The site on this RNA-binding protein from Bacillaceae posed a problem of mixed chemistry. Its strands and loops placed aliphatic and aromatic side chains beside charged ones, so a binder had to cover nonpolar surface while leaving nearby charges either paired or exposed to water.

Target sequence: MAGFDLQNSIINNIIKEERFVTVYTTKKGVPIRCKITGNDKFTLLLDVEGKQQLVFKSGISTISAGKQVIKF

Starting binder, a 122-residue nanobody (VHH): QLQLVESGGGLVQAGGSLRLSCTASGFTYGTGWFRQGPGKEREFVASIHRSDGGTYYADSVKGRFTISRDNAKNTLYLQMNSLKSEDTAVYYCATWTISGSSSLLFKPEVYWGKGTRVTVSS

Predicted structure:
Amino acid sequence: MAGFDLQNSIINNIIKEERFVTVYTTKKGVPIRCKITGNDKFTLLLDVEGKQQLVFKSGISTISAGKQVIKF
Amino acid sequence: QLQLVESGGGLVQAGGSLRLSCTASGFTYGTGWFRQGPGKEREFVASIHRSDGGTYYADSVKGRFTISRDNAKNTLYLQMNSLKSEDTAVYYCATWTISGSSSLLFKPEVYWGKGTRVTVSS
């Protein structure tokens, strides 16, 4: 719980700045290049090649945004 | 049915180079290389993405490995330079989809080759 506000702060800044990020999945570790367009307690909304994709945070290992890295 | 076949693995001395090839019946959204070292989990190495043609590398290989693709031959390459003993692994070619246009839910599917063994001796 101690890191909750920091993680959300970083994610929300990524959304506000409309930054491209790389999202790495947990099960297969594959990178997906996208924008983040939504953030709630359990999910992210991604824009992948212009299409919305809903993903549970439990299915994400890492988000990389330039030098910033969020690990779940 | 996607089929990926790796080749080019072998024994090489530390500091040496190898080029791996992967011939595929087709590549999808993302295509790249993963590896599994002795007693370790499979890890990402490098990828090329359809959306921008961009290349991405694990930190452990940046500056030493180069991924490329020859679309005319449906072949993916991994040029491995300055090899180290920790690069010893089975290397897998993979291609992965993203969810189709009719699905909101994020469900990438991954297709794997059989692997090619790389051993780096000191």
């Amino acid at each position: 719980m101690a890191g909750f506000d920091l993680q959300n702060s970083i994610i929300n800044n990524i959304i506000k700045e409309e930054r491209f990020v790389t999202v790495y999945t947990t099960k297969k570790g594959v990178p997906i290049r996208c924008k983040i367009t939504g953030n709630d307690k359990f999910t992210l909304l991604l824009d992948v090649e212009g299409k919305q994709q809903l993903v549970f945070k439990s299915g994400i290992s890492t988000i990389s945004a330039g030098k910033q890295v969020i690990k779940f | 049915q996607l089929q990926l076949v790796e080749s080019g693995g072998g024994l090489v001395q530390a500091g040496g180079s190898l080029r791996l090839s992967c011939t595929a019946s087709g590549f999808t959204y993302g295509t790249g290389w993963f590896r599994q070292g002795p007693g370790k989990e499979r890890e990402f190495v490098a990828s090329i993405h359809r959306s921008d043609g961009g290349t991405y590398y694990a930190d452990s290989v940046k500056g030493r490995f180069t991924i490329s693709r020859d679309n005319a031959k449906n072949t993916l390459y991994l040029q491995m330079n300055s090899l180290k003993s920790e690069d010893t692994a089975v290397y897998y070619c993979a291609t992965w989809t993203i969810s189709g246009s009719s699905s909101l839910l994020f469900k990438p599917e991954v297709y794997w080759g059989k692997g090619t063994r790389v051993t780096v001796s000191s």

All structures and effects on binding came from computer modelling of the interface, and none was measured. Residues were numbered sequentially along each chain, not by an antibody scheme. Every substitution was in the binder, and each mutant was built on and compared with the baseline, the best design up to that point.

## W96Y

W96Y, in CDR3, decreased predicted affinity. The tryptophan had rested against target loop residues V30 and P31 and formed a hydrogen bond to the P31 backbone. The tyrosine mutant could not be placed reliably on the target, perhaps because a single ring covered less of that loop than the indole did.

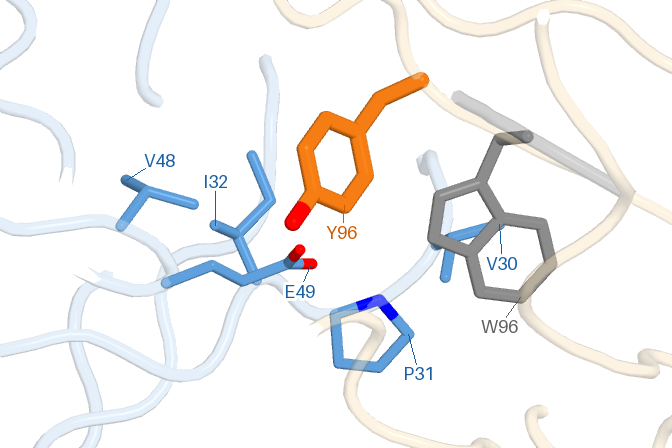
W96Y near target V30, P31 and I32, with the old side chain in gray, the new one in orange and target residues in blue. Throughout, dashed lines are the polar contacts of just the one model drawn; the text goes by what most predictions agree on, which may be fewer bonds.

## S47F

S47F, at the start of CDR2, was predicted to be damaging. The serine had only grazed target P31, and no dependable binding geometry emerged with phenylalanine. There may have been too little room for a large ring.

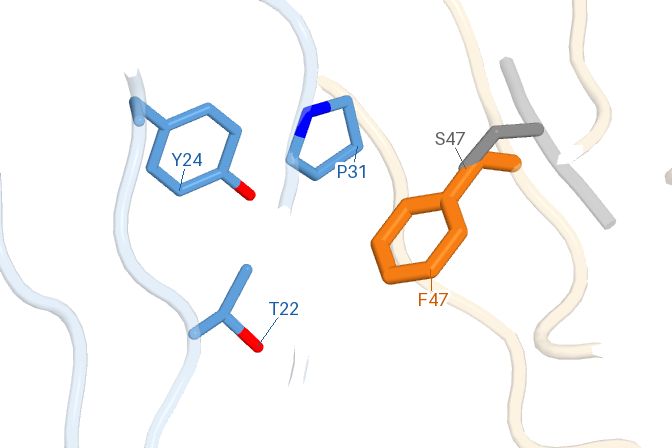
S47F beside target T22, Y24 and P31.

## H49Y and W96M

The mutant combining H49Y in CDR2 with W96M was expected to be a weaker binder. Both original residues had contacted target P31, the tryptophan also covering target V30 and supplying the backbone hydrogen bond. The new complex was too uncertain to interpret, and the loss could not be assigned to either substitution alone.

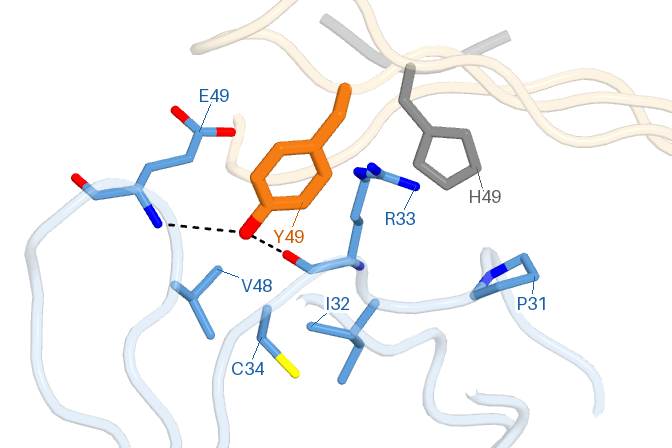
H49Y with target P31, I32, R33 and E49.

## F106E

Predicted affinity fell with F106E in CDR3. The phenylalanine had lain against target T25, I32, Q53 and V55, with a main-chain hydrogen bond to the backbone of target L54. The mutant had no reliable docking arrangement, plausibly because a carboxylate is costly to strip of water in such a nonpolar setting.

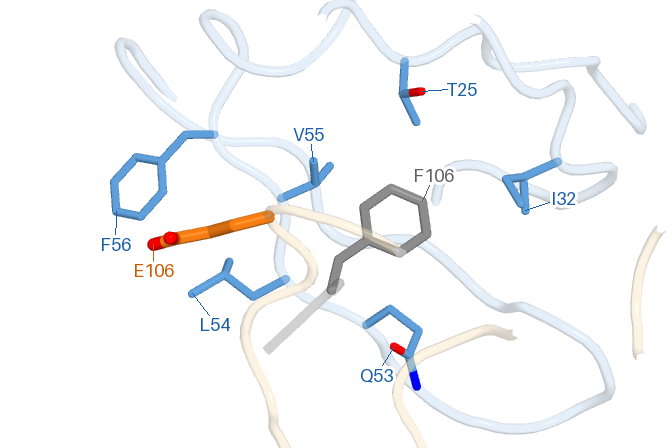
F106E overlaid on the earlier design's pose, with target T25, I32, Q53, L54 and V55.

## P108M

P108M, later in CDR3, was predicted to be damaging. Proline had made only marginal contact with target T25, and the methionine mutant's position on the target was uncertain. So small a contact did not explain the result, although proline's restraint on the loop backbone may have mattered.

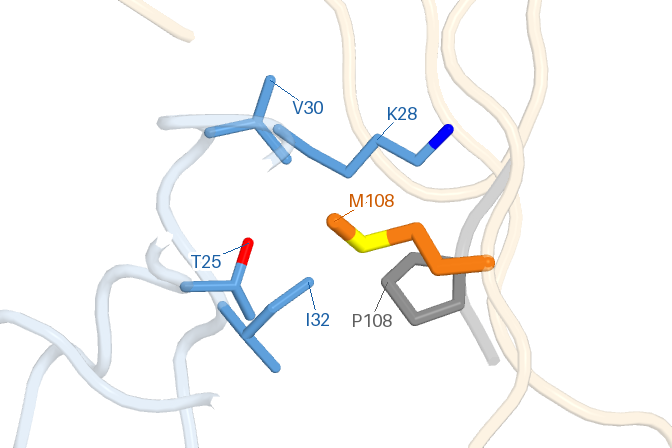
P108M near target T25, K28, V30 and I32.

## F106L

F106L increased predicted affinity and entered the baseline. Leucine gave up the ring's contacts with target T25 and I32, but kept those with target Q53 and V55 and the backbone hydrogen bond to target L54. Nearby, binder L105 gained contact with target F56, and binder P108 with target V30. A smaller side chain that was still hydrophobic may have let the rest of CDR3 settle closer.

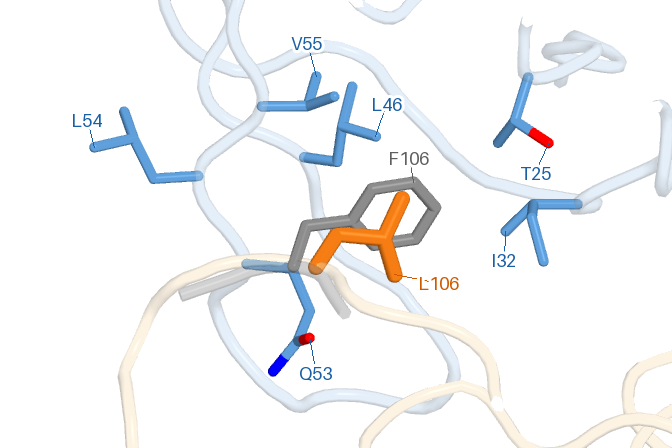
F106L among target T25, I32, Q53, L54 and V55.

## I98Y

I98Y, in CDR3, was predicted to be severely damaging. Isoleucine had made hydrophobic contact with target strand residues I32 and V48, whereas tyrosine yielded no trustworthy complex. The longer, rigid side chain may have been hard to accommodate in this baseline's binding orientation.

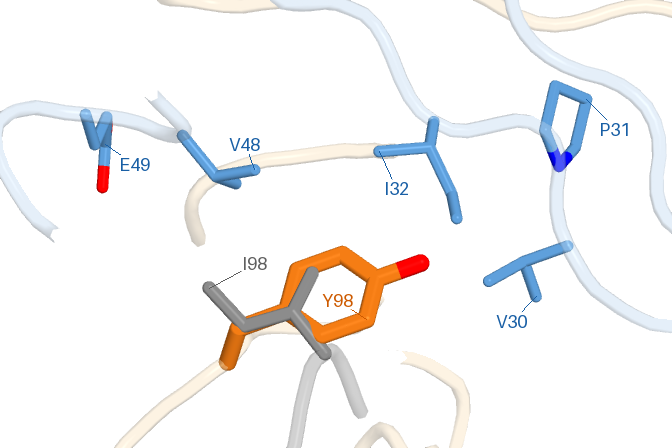
I98Y near target V30, P31, I32 and V48.

## Y56F and I98Y

Together, Y56F at the end of CDR2 and I98Y were predicted to be advantageous, and both were carried forward. The binder shifted on the target. Where binder Y56 had hydrogen-bonded to target R33, the phenylalanine lay across target T22, Y24, P31, T62 and S64. Binder Y98 retained the contacts with target I32 and V48 and added a hydrogen bond to the target P31 backbone.

Elsewhere, binder H49 moved from target P31 to R33, binder D52 met target F20, and binder D59 formed a salt bridge with target K71. Binder Y29 lost target I32, and binder S51 lost target E49. Because I98Y alone had fared so poorly on the same baseline, its effect depended on position 56. Removing the hydroxyl there may have allowed an orientation with room for a ring at 98, though Y56F was never tested alone.

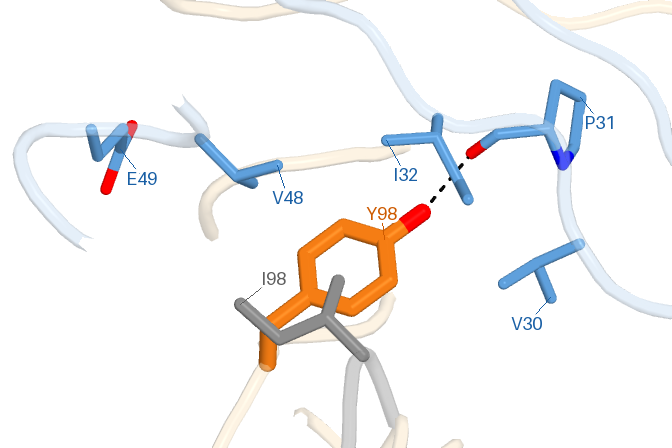
I98Y in the double mutant, with target V30, P31, I32 and V48.

## W96Y on the Y98 baseline

In this background, W96Y sharply decreased predicted affinity. The tryptophan had still covered target V30 and P31, though without its earlier hydrogen bond, and tyrosine again left the binding mode unresolved. This suggested that the indole's broad surface mattered in its own right.

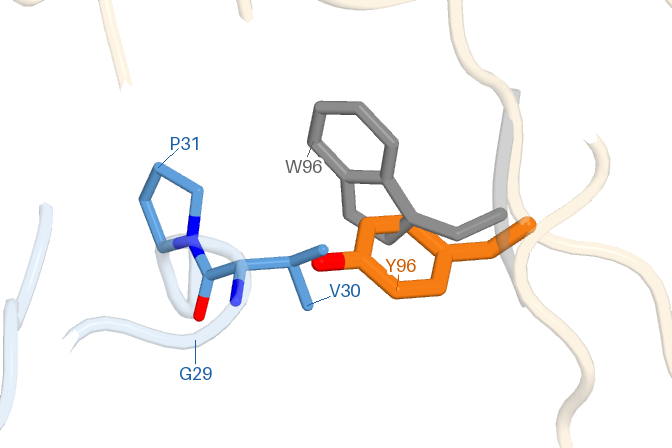
W96Y superimposed on the earlier design's pose, beside target G29, V30 and P31.

## D52W

With D52W in CDR2, the nanobody was expected to be a much weaker binder. Aspartate had contacted target F20 and formed a salt bridge with target R33. Tryptophan added bulk and could not supply that charge pairing, either of which might explain why no credible complex emerged.

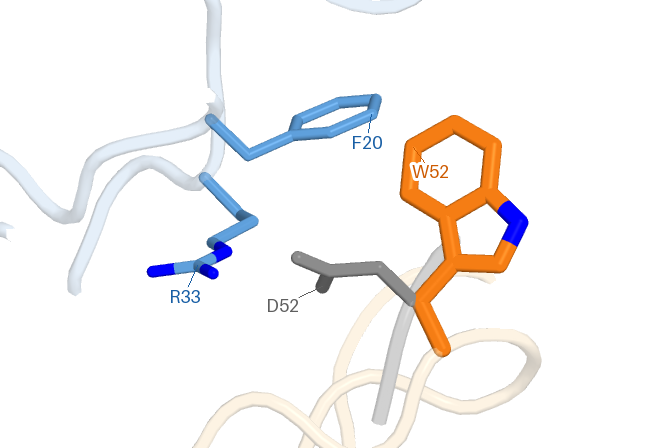
D52W overlaid on the earlier design's pose, with target F20 and R33.

## S47I and S51D

The CDR2 pair S47I and S51D was predicted to be highly damaging. Binder S47 had merely brushed target P31, as binder S51 had target F20, and the mutant could not be positioned with confidence. Crowding at 47 or a new charge beside an aromatic ring could have contributed, but the two effects were not separated.

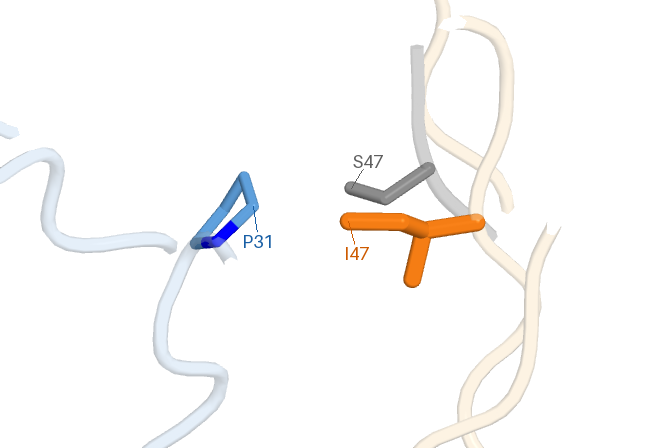
S47I next to target P31.

## D52P

Predicted affinity dropped steeply with D52P. The aspartate that had touched target F20 and paired with target R33 was gone, and the modelled placement was unreliable. Proline may have distorted the CDR2 turn, but the similar result with tryptophan pointed to the lost carboxylate as a shared cause.

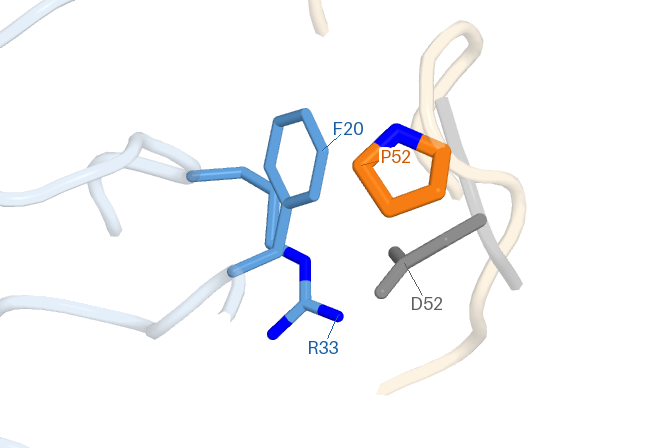
D52P beside target F20 and R33.

## L106F

L106F, which restored the starting residue, was predicted to be strongly damaging. Leucine had by then lain against target V48 and K51, while phenylalanine reached target I32, L46, Q53 and V55. Binder E41 gained a salt bridge to target K28 and binder H49 regained target P31, but binder F56 lost target T62. These contacts did not account for so large a decline, though the preference for leucine matched the earlier comparison.

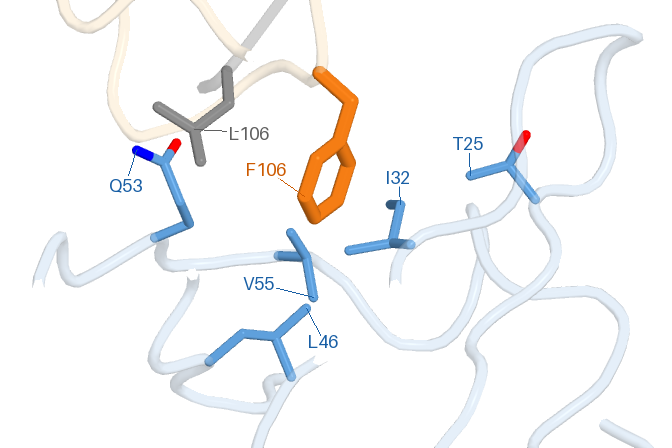
L106F with the old binder overlaid on the new pose, near target I32, L46, Q53 and V55.

## W96F

W96F greatly decreased predicted affinity. The tryptophan's contacts with target V30 and P31 gave way to a poorly defined complex. Since phenylalanine lacks a hydroxyl, the earlier tyrosine results were more likely due to losing the indole than to adding a polar group.

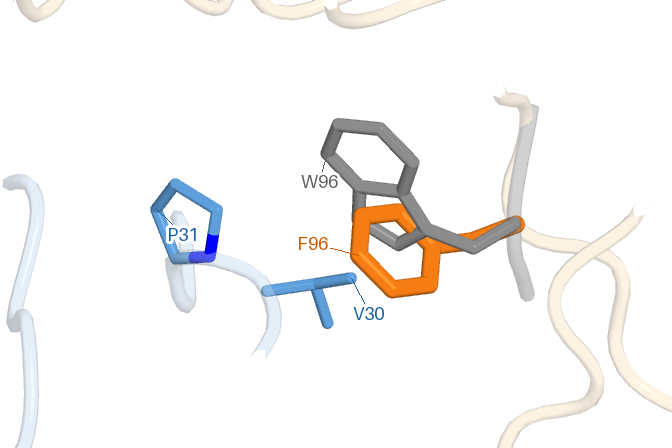
W96F placed on the earlier design's pose, with target V30 and P31.

## Y98W

The Y98W mutant was expected to be a stronger binder and became the baseline. Tryptophan lost the tyrosine's hydrogen bond to the target P31 backbone, but held target I32 and V48 and extended to target V30. Binder H49 regained target P31, while binder F56 lost target T62. Wider coverage of the aliphatic patch apparently outweighed the hydrogen bond.

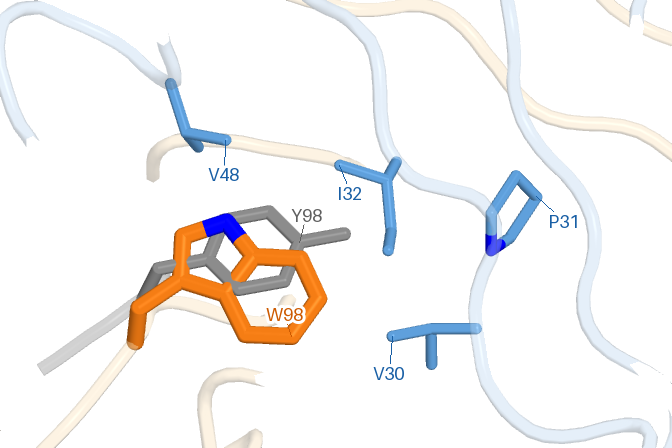
Y98W among target V30, P31, I32 and V48.

## F56H

A large decrease in predicted affinity followed F56H. Phenylalanine had spanned target T22, Y24, P31 and S64, and histidine gave no well-supported arrangement. Its smaller, more polar ring was probably a poor match for the surface around target Y24 and P31.

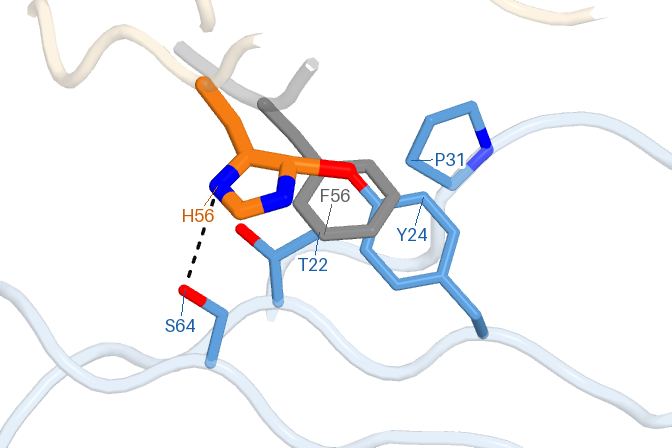
F56H with target T22, Y24, P31 and S64.

## P108V

P108V was predicted to be damaging. Proline had rested on target V30, whereas valine met target K28 and I32 as the binder changed orientation. Binder Y29 exchanged packing on target R33 for I32, binder S51 moved from target F20 to E49, binder D52 lost target F20, and binder F56 gained target R33. Several of these contacts resembled those of the starting design, suggesting that proline helped hold the loop shape behind the newer orientation.

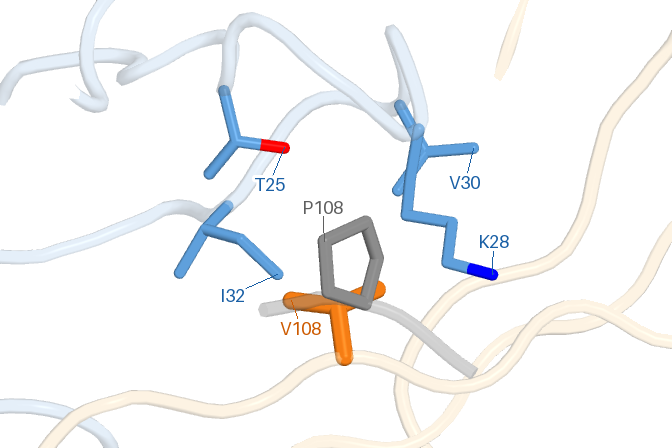
P108V with the old binder superimposed on the new pose, near target T25, K28, V30 and I32.

## L104E and P108F

Combining L104E and P108F in CDR3 gave what was expected to be a far weaker binder. Leucine had only skimmed target Q53 and L54, while proline had contacted target V30. The mutant's contacts could not be established. The result fitted the other replacements of the proline, but the added charge at 104 may also have contributed.

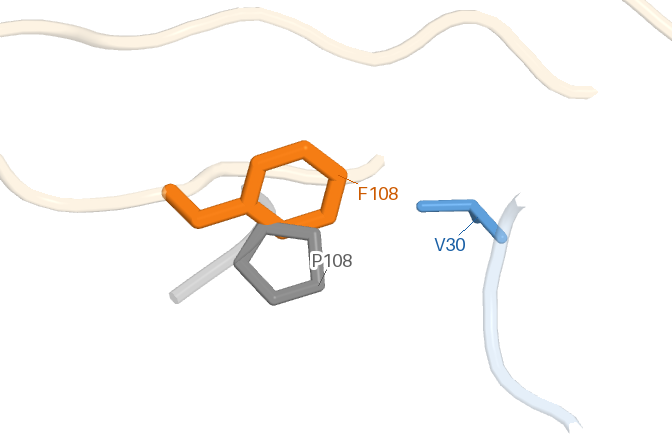
P108F overlaid on the earlier design's pose, beside target V30.

## The final design and the target's preferences

The best design overall was the Y98W mutant, which differed from the start by Y56F, I98W and F106L. It was predicted to be a much stronger binder than the starting nanobody, and its interface was modelled with moderate confidence.

Final sequence: QLQLVESGGGLVQAGGSLRLSCTASGFTYGTGWFRQGPGKEREFVASIHRSDGGTFYADSVKGRFTISRDNAKNTLYLQMNSLKSEDTAVYYCATWTWSGSSSLLLKPEVYWGKGTRVTVSS

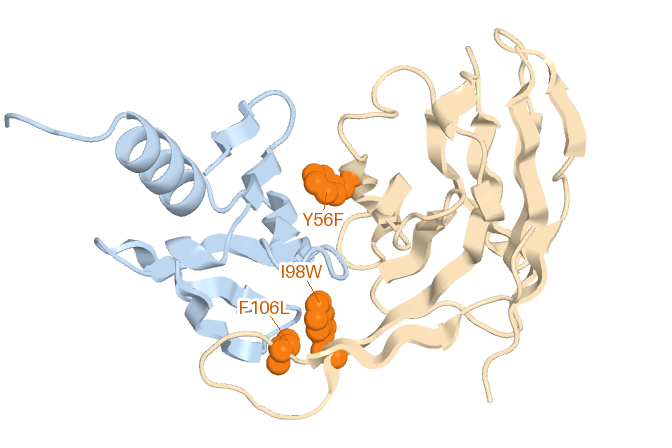
The whole final complex, with the target in pale blue, the binder in pale orange and the side chains that differ from the start as orange spheres.

The predictions favored broad aromatic coverage of target V30, P31, I32 and V48, supplied by tryptophans at binder positions 96 and 98. They also favored phenylalanine at binder 56, facing target T22, Y24, P31 and S64, and a ring at 98 was favored only in its company. Binder framework residues F34 and F44 extended this nonpolar face over target V30, Y24 and P31. In CDR3, the preferred residues were leucine at 106, against target V48 and Q53, and proline at 108, against target V30.

Around that core, the favored design paired binder D52 with target R33, binder R50 with target E49, and binder D59 with target K71. Only the first of these salt bridges was probed by substitution. Binder Y29 hydrogen-bonded to the target R33 backbone, binder H49 lay against target P31 and R33, and binder S51 and D52 contacted target F20.

The predictions disfavored smaller side chains at binder 96, histidine at 56, glutamate or phenylalanine at 106, and loss of the aspartate at 52 or the proline at 108. They also favored keeping binder 47 small, even though it made almost no contact with the target.